Reshaping a minibinder for acylphosphatase

The target is an acylphosphatase from Planctomycetota.

Target sequence: MGETSATPIRRRVLFQGRVQGVGFRYTTASIARRHPVVGFVRNLPDGSVELVAEAAPSVLDQFLADIASEFAGNIRQQEVREAVRDEDFANFEIRR

Starting binder: MTLEEIEALRDKLRNMSPEERAQYFKENGGEKLPLAVIRAYRKMSDEEKEKNRDMLKELLSYLAPDADVPEDFFGDDAQ

In silico complex, binder last:
């Protein structure tokens, strides 16, 4: 019965600010271990950090809140949108 | 954490095997310990980060043995 659980959605988040070189990817992966979330985090060439995360909507909300709380002084802007499911994730990983 | 405490932790972990380090982390807050180091790192000036680069790189390699962690802390820091 698939309809009794929250259906996972996928969000793509771009973090801008002083977000590279500050342990953002490591910390995000560490926070992800406390949530039932899969996906990846990586640095982009323009200095932003890209997060793609899949989980139930309430899980994603808490996961993103935990990240924002940890990096409140570093994040200047973030952009959140629902992402296309163009690949499957088995875990949460740091990508290059 | 102060810089002195960070340096002392590096020294302590340097003398441990990987198995001893894993046990140490379990006994000393698990993921909270690497996060405390990361928070202290974020508060450092650019000058302090550069001055302590090798020490921090070594410590972070023990806290997260994934090779990607040093790059996350140093930006274009394959140097």
């Amino acid at each position: 019965m698939g309809e009794t659980s929250a259906t996972p959605i996928r969000r793509r988040v771009l973090f801008q600010g002083r977000v590279q070189g500050v342990g953002f990817r490591y910390t995000t992966a560490s926070i992800a271990r406390r949530h039932p979330v899969v996906g990846f985090v990586r640095n982009l060439p323009d200095g932003s950090v890209e997060l793609v995360a899949e989980a139930a909507p309430s899980v994603l909300d808490q996961f993103l809140a935990d990240i924002a709380s940890e990096f409140a002084g570093n994040i200047r802007q973030q952009e959140v949108r629902e992402a296309v499911r163009d690949e499957d994730f088995a875990n949460f990983e740091i990508r290059r | 954490m102060t810089l002195e405490e960070i340096e002392a932790l590096r020294d302590k972990l340097r003398n441990m095997s990987p198995e001893e380090r894993a046990q140490y982390f379990k006994e000393n807050g698990g993921e909270k310990l690497p996060l405390a180091v990361i928070r202290a790192y974020r508060k450092m000036s650019d000058e302090e980060k550069e001055k302590n680069r090798d020490m921090l790189k070594e410590l972070l390699s023990y806290l997260a043995p994934d090779a990607d962690v040093p790059e996350d802390f140093f930006g274009d820091d394959a140097q």

All structures here are computer models, and every effect on binding is predicted from them rather than measured.

What happens if the binder changes from P to T at position 34 and F to M at position 73?

Prediction: The design is expected to be a stronger binder, and it becomes the template, the base for further changes until something improves on it. T34, in helix 3, rests against target Y26 as proline did. Loop residue M73 keeps target G23 but gives up Y26, while binder L35 gains contact with target Y26 and S30. A better seated helix may explain the gain.

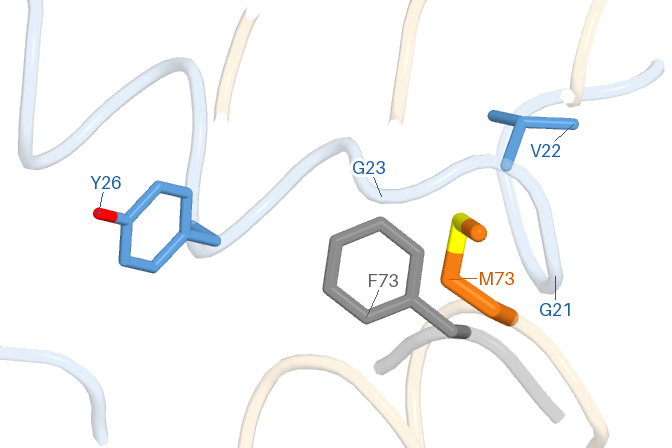
F to M at position 73, with the old side chain gray, the new one orange, and target G21, V22, G23 and Y26 blue. Here and below, any dashes link polar atoms that lie close in one sampled model; the discussion ignores those that don't recur across predictions.

What about E to N at position 31, A to S at position 64 and D to E at position 72?

Prediction: Together these are predicted to be harmful. N31 trades a salt bridge to target R33 and a hydrogen bond to S30 for a bond to Y26. The longer E72 still pairs with target R25 but loses the backbone hydrogen bonds to G21, V22 and G23. Either loss could matter, whereas binder position 64 had little contact to lose.

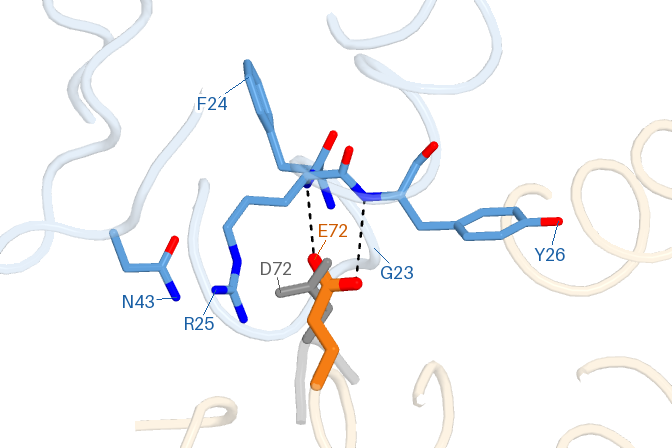
D to E at position 72, beside target G23, F24, R25 and Y26.

How does helix 3 take L to I at position 35 and R to S at position 42?

Prediction: A much weaker binder is expected. R42 lay against target V22 and F71 and held E70 by both side chain and backbone. Short, neutral serine reaches only V22, which is probably costly, though I35 also loses touch with target S30.

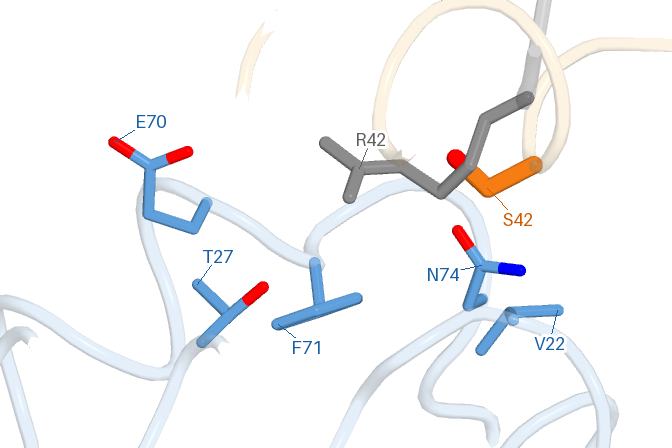
R to S at position 42, near target V22, E70 and F71.

What follows from L to H at position 35, Y to N at position 41 and D to W at position 72?

Prediction: This step is predicted to be very harmful. The model cannot place the binder reliably, so the new contacts are unknown. Plausibly, tryptophan cannot replace aspartate's bonds around target R25, and polar histidine suits leucine's site by target Y26 poorly. Binder Y41 had only grazed target G21.

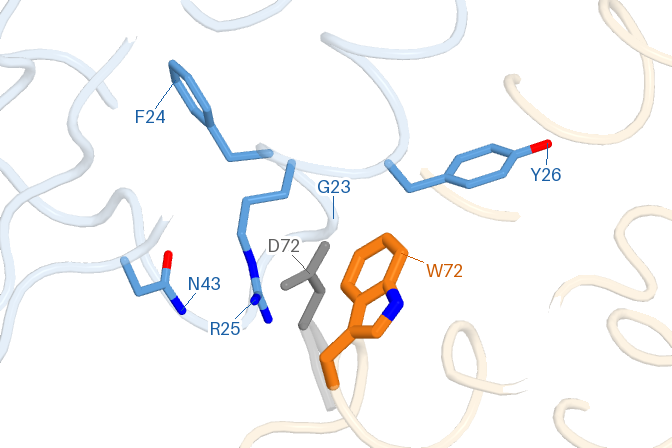
D to W at position 72, with target G23, R25, Y26 and N43.

Does it matter if I goes to V at position 38 and Y to H at position 41?

Prediction: The pair is predicted to be harmless but no help, so the template stays. The smaller V38 contacts target G23 instead of Y26, while binder M73 loses G23. Either ring at position 41 only brushes target G21.

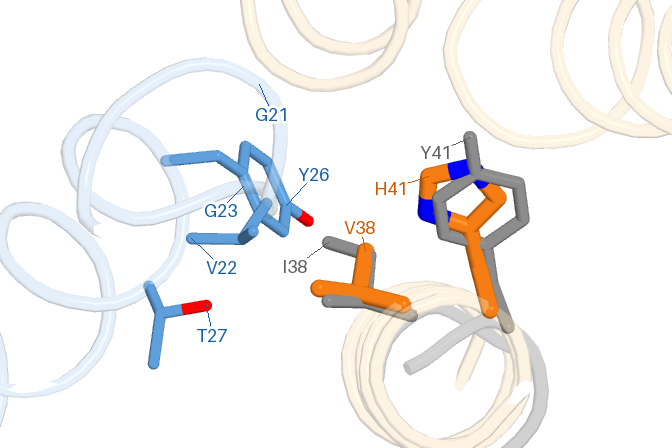
I to V at position 38 and Y to H at position 41, near target G21, G23 and Y26.

What if Y to H at position 41 comes with E to D at position 71 and M to I at position 73?

Prediction: The combination is predicted to be helpful, and all three changes enter the template. The contacts do not show why. D71 keeps a salt bridge to target R96 but drops the one to R25, and H41 and I73 merely skim the target loop around G21.

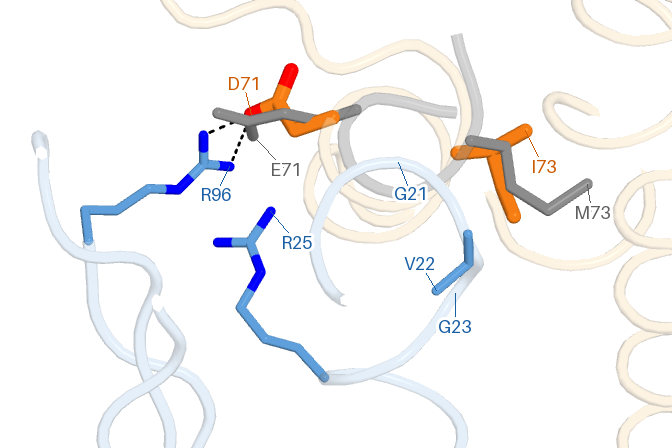
E to D at position 71 and M to I at position 73, with target G23, R25 and R96.

How about H to Y at position 41, A to G at position 67 and D to E at position 77?

Prediction: Binding is expected to stay about the same, and none is kept. Before and after, these positions touch the target faintly or not at all. Binder D72 loses its backbone bond to target G23 without evident cost.

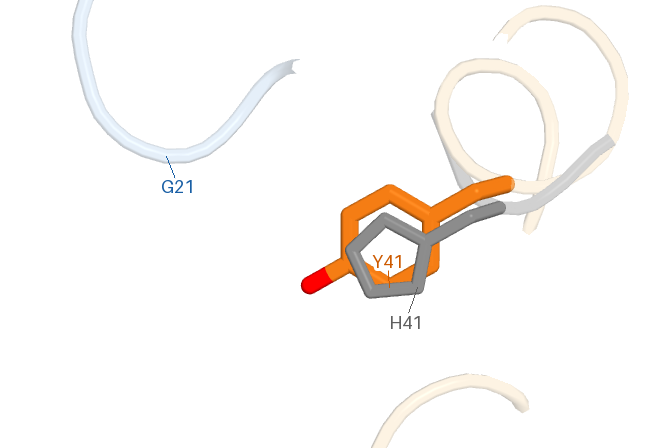
H to Y at position 41, beside target G21.

What do I to V at position 38 and D to N at position 72 do?

Prediction: They are expected to give a weaker binder. Neutral N72 still hydrogen bonds to target R25, but loses the salt bridge and the backbone pairing with G21 through G23. V38 again moves from target Y26 to G23, which was tolerated earlier, so suspicion falls on the missing aspartate.

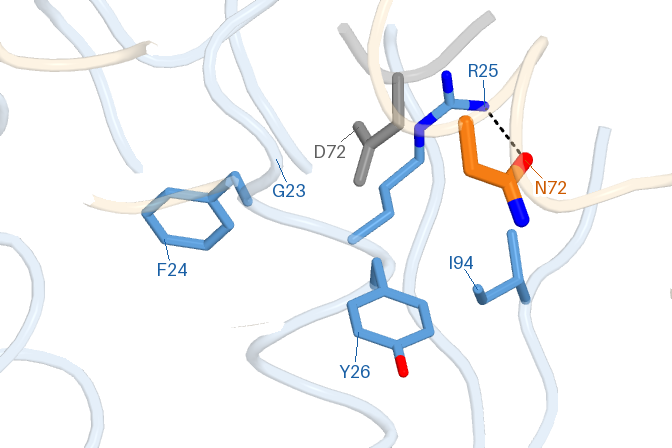
D to N at position 72, near target G23, R25 and I94.

Where do T to Y at position 34 and D to Q at position 68 lead?

Prediction: The changes are predicted to be harmful. Q68 gives up aspartate's salt bridge to target R96 and its contact with I94, while the bulkier Y34 stays against target Y26. Other binder residues gain contacts, so the cause is unclear.

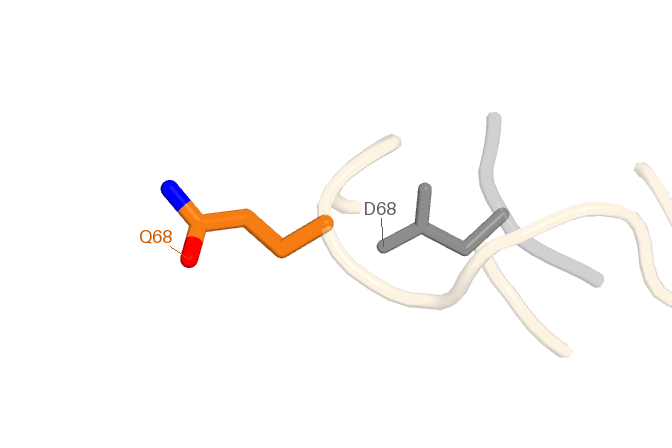
D to Q at position 68, with the old binder overlaid on the new pose.

What is the effect of A to W at position 67 and D to S at position 72?

Prediction: This design is expected to be a weaker binder. W67 finds no steady partner, where alanine had grazed target R96. S72 loses the salt bridge to target R25 and the backbone bonds from G21 to Y26, which seems the likelier cause.

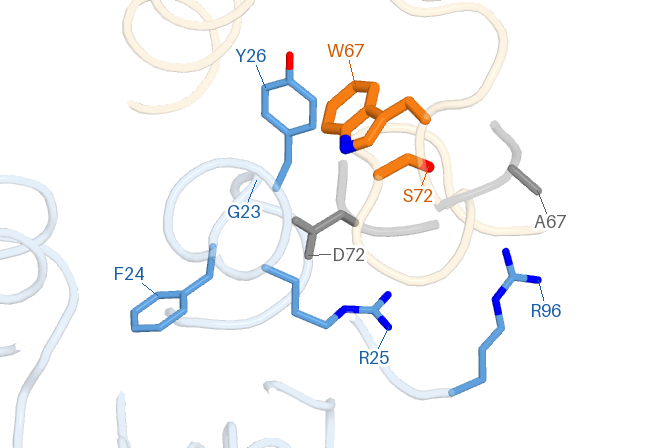
D to S at position 72 and A to W at position 67, with target G23, R25, Y26 and R96.

And D to N at position 68 with I to V at position 73?

Prediction: These are predicted to be harmless, and the template is unchanged. V73 skims target G21 through G23 as isoleucine did. N68 lets go of target I94 and R96, suggesting that those contacts are dispensable and may not explain the earlier result with Q68.

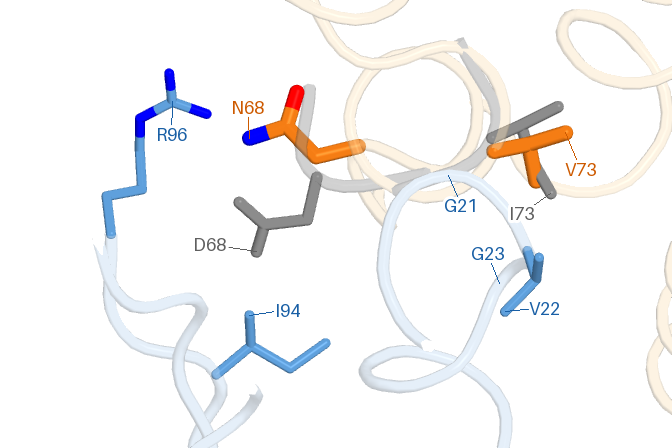
I to V at position 73 and D to N at position 68, near target V22, I94 and R96.

How does the binder's loop respond to V to E at position 69 and D to V at position 71?

Prediction: A much stronger binder is expected, and both changes join the template. E69 keeps valine's contact with target Y26, adds I94 and forms a salt bridge to R33. V71 exchanges a salt bridge to target R96 for nonpolar contact with Y26. Binder P70, D72 and I73 gain contacts with target I94, N43 and V22, respectively. The loop seems to fit better with its charge directed at target R33, even though binder D68 also releases R96.

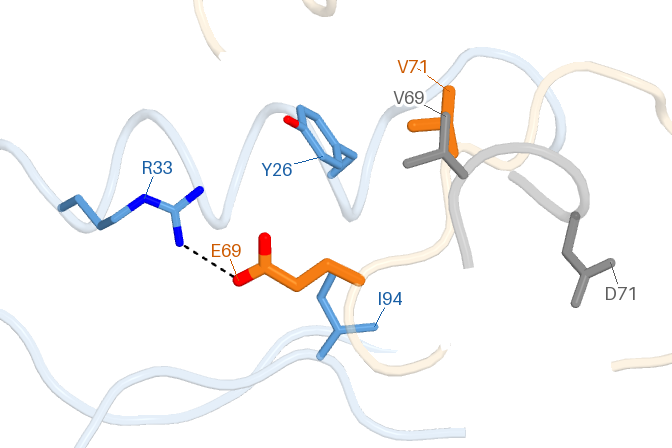
V to E at position 69 and D to V at position 71, with target Y26, R33 and I94 and the old binder overlaid on the new pose.

What comes of E to Q at position 31 and I to S at position 73?

Prediction: The pair is predicted to be very harmful. Q31 reduces the salt bridge with target R33 to a hydrogen bond and leaves S30, while small, polar S73 loses target V22. Binder E69, P70 and V71 also shed contacts, suggesting that the whole loop loosens.

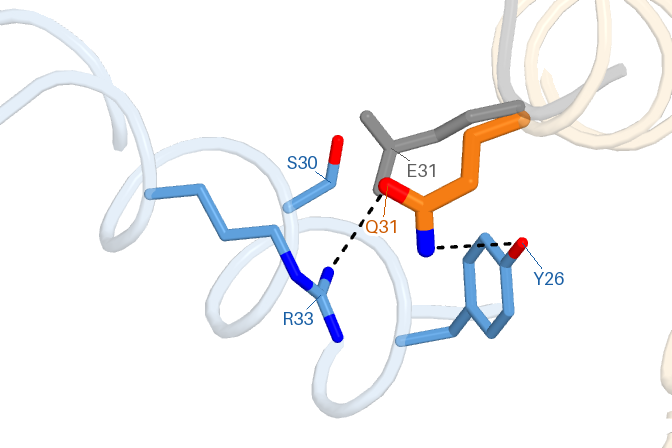
E to Q at position 31, beside target Y26, S30 and R33.

What about L to Y at position 35 and E to V at position 69?

Prediction: The result is expected to be a much weaker binder. Y35 keeps target T27 and S30 but loses Y26, perhaps because its ring fits less well than leucine. V69 holds target Y26 but loses I94 and has no charge to offer R33.

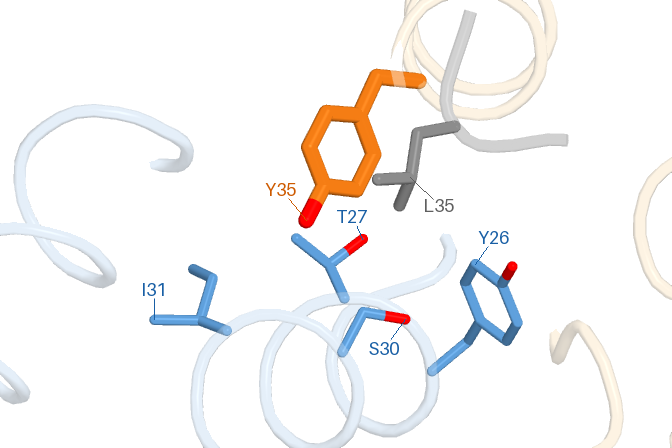
L to Y at position 35, with target Y26, T27 and S30.

How do E to P at position 31, H to I at position 41 and E to V at position 69 fare?

Prediction: They are predicted to be very harmful. Both acids that paired with target R33 are gone, a likely reason, and proline may also distort helix 3, where binder L35 loses target Y26 and S30. Position 41 gives up only a faint touch on target G21.

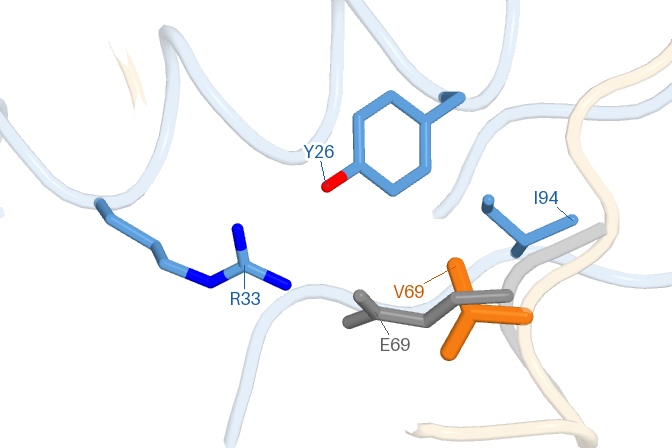
E to V at position 69, near target Y26, R33 and I94.

What happens with R to Y at position 39 and A to Y at position 64?

Prediction: Much weaker binding is expected. Y39 cannot keep arginine's salt bridge to target E70. Y64 settles against target Y26, which alanine hardly reached, but binder V71 loses that ring and I73 loses target V22. Lost charge and crowding may both contribute.

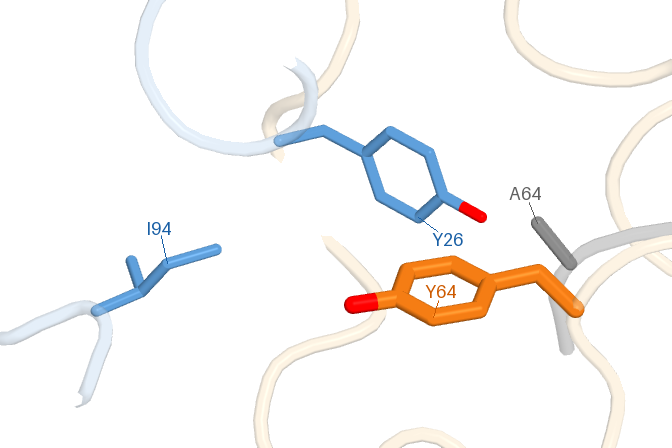
A to Y at position 64, beside target Y26 and I94.

What if the changes are E to D at position 31, K to G at position 49 and I to R at position 73?

Prediction: This step is predicted to be very harmful. D31 still bonds to target S30 and R33, and G49 removes a positive charge near target R18. However, R73 loses target V22, the binder shifts, and its E69 leaves target R33 and I94. Putting a charge in place of nonpolar I73 may be responsible, though glycine could also destabilize helix 4.

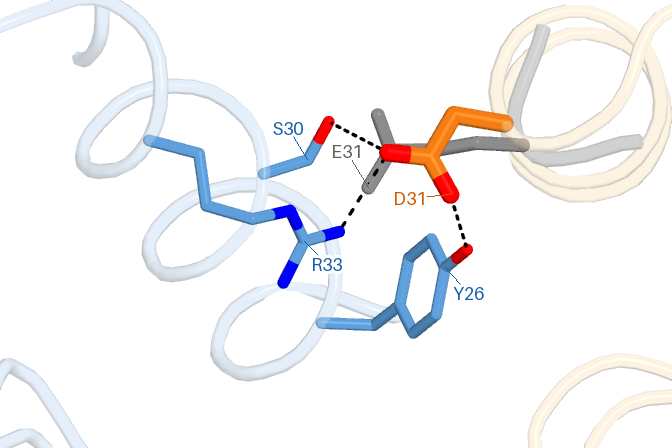
E to D at position 31, with target Y26, S30 and R33.

Where do E to D at position 69 and D to Y at position 72 take the design?

Prediction: It is expected to be a far weaker binder. The shorter D69 loses target Y26, R33 and I94, suggesting that reach matters as well as charge. Y72 abandons target V22, G23, R25 and N43 for I94 and R96, and the binder moves on the surface.

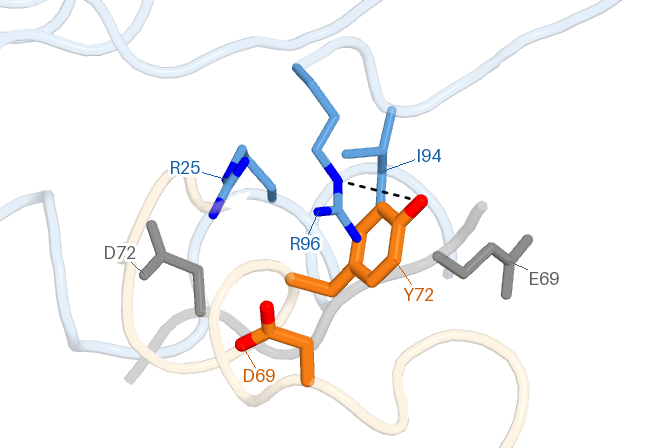
D to Y at position 72 and E to D at position 69, with target R25, I94 and R96 and the old binder overlaid on the new pose.

What results from I to V at position 38 and R to Q at position 42?

Prediction: The changes are predicted to be harmful. V38 slips off target Y26, while Q42 loses the bonds to target E70 and only grazes V22 and F71. Like serine, glutamine probably lacks the length and charge this site favors.

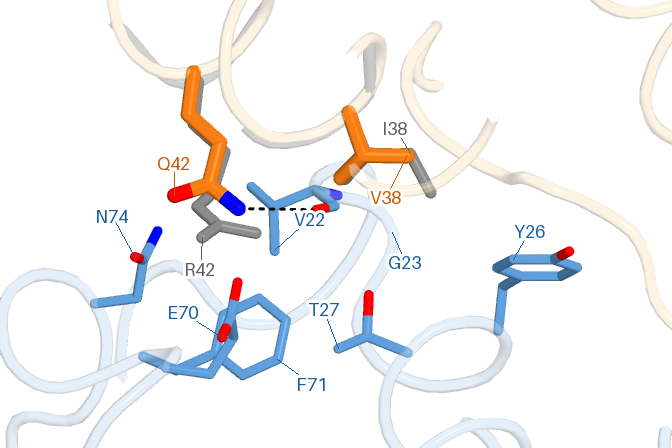
R to Q at position 42 and I to V at position 38, near target V22, Y26, E70 and F71.

The best design overall is the template carrying T34, H41, E69, V71 and I73. It is expected to be a much stronger binder than the start, and its interface is modelled with confidence.

Final binder: MTLEEIEALRDKLRNMSPEERAQYFKENGGEKLTLAVIRAHRKMSDEEKEKNRDMLKELLSYLAPDADEPVDIFGDDAQ

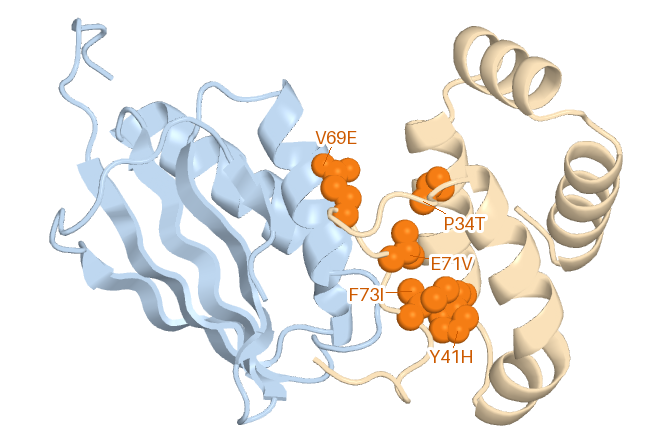
The final complex, with the target pale blue, the binder pale orange and side chains that differ from the start as orange spheres.

The predictions favor a binder that surrounds target Y26 with close contacts and forms salt bridges on either side. In the binder's helix 3, T34, L35 and I38 cover that ring, E31 pairs with target R33, and the long, positive R39 and R42 pair with target E70. In the binder's loop, they favor glutamate at 69 to reach target R33, nonpolar residues at 70, 71 and 73 for target I94, Y26 and V22, and aspartate at 72 to engage target R25 and the nearby backbone.

Because changes always came in groups, each position's role is an inference. Still, the predictions argue against replacing binder D72 or L35, removing the charge at binder positions 31, 39, 42 or 69, or putting a polar or charged side chain at 73.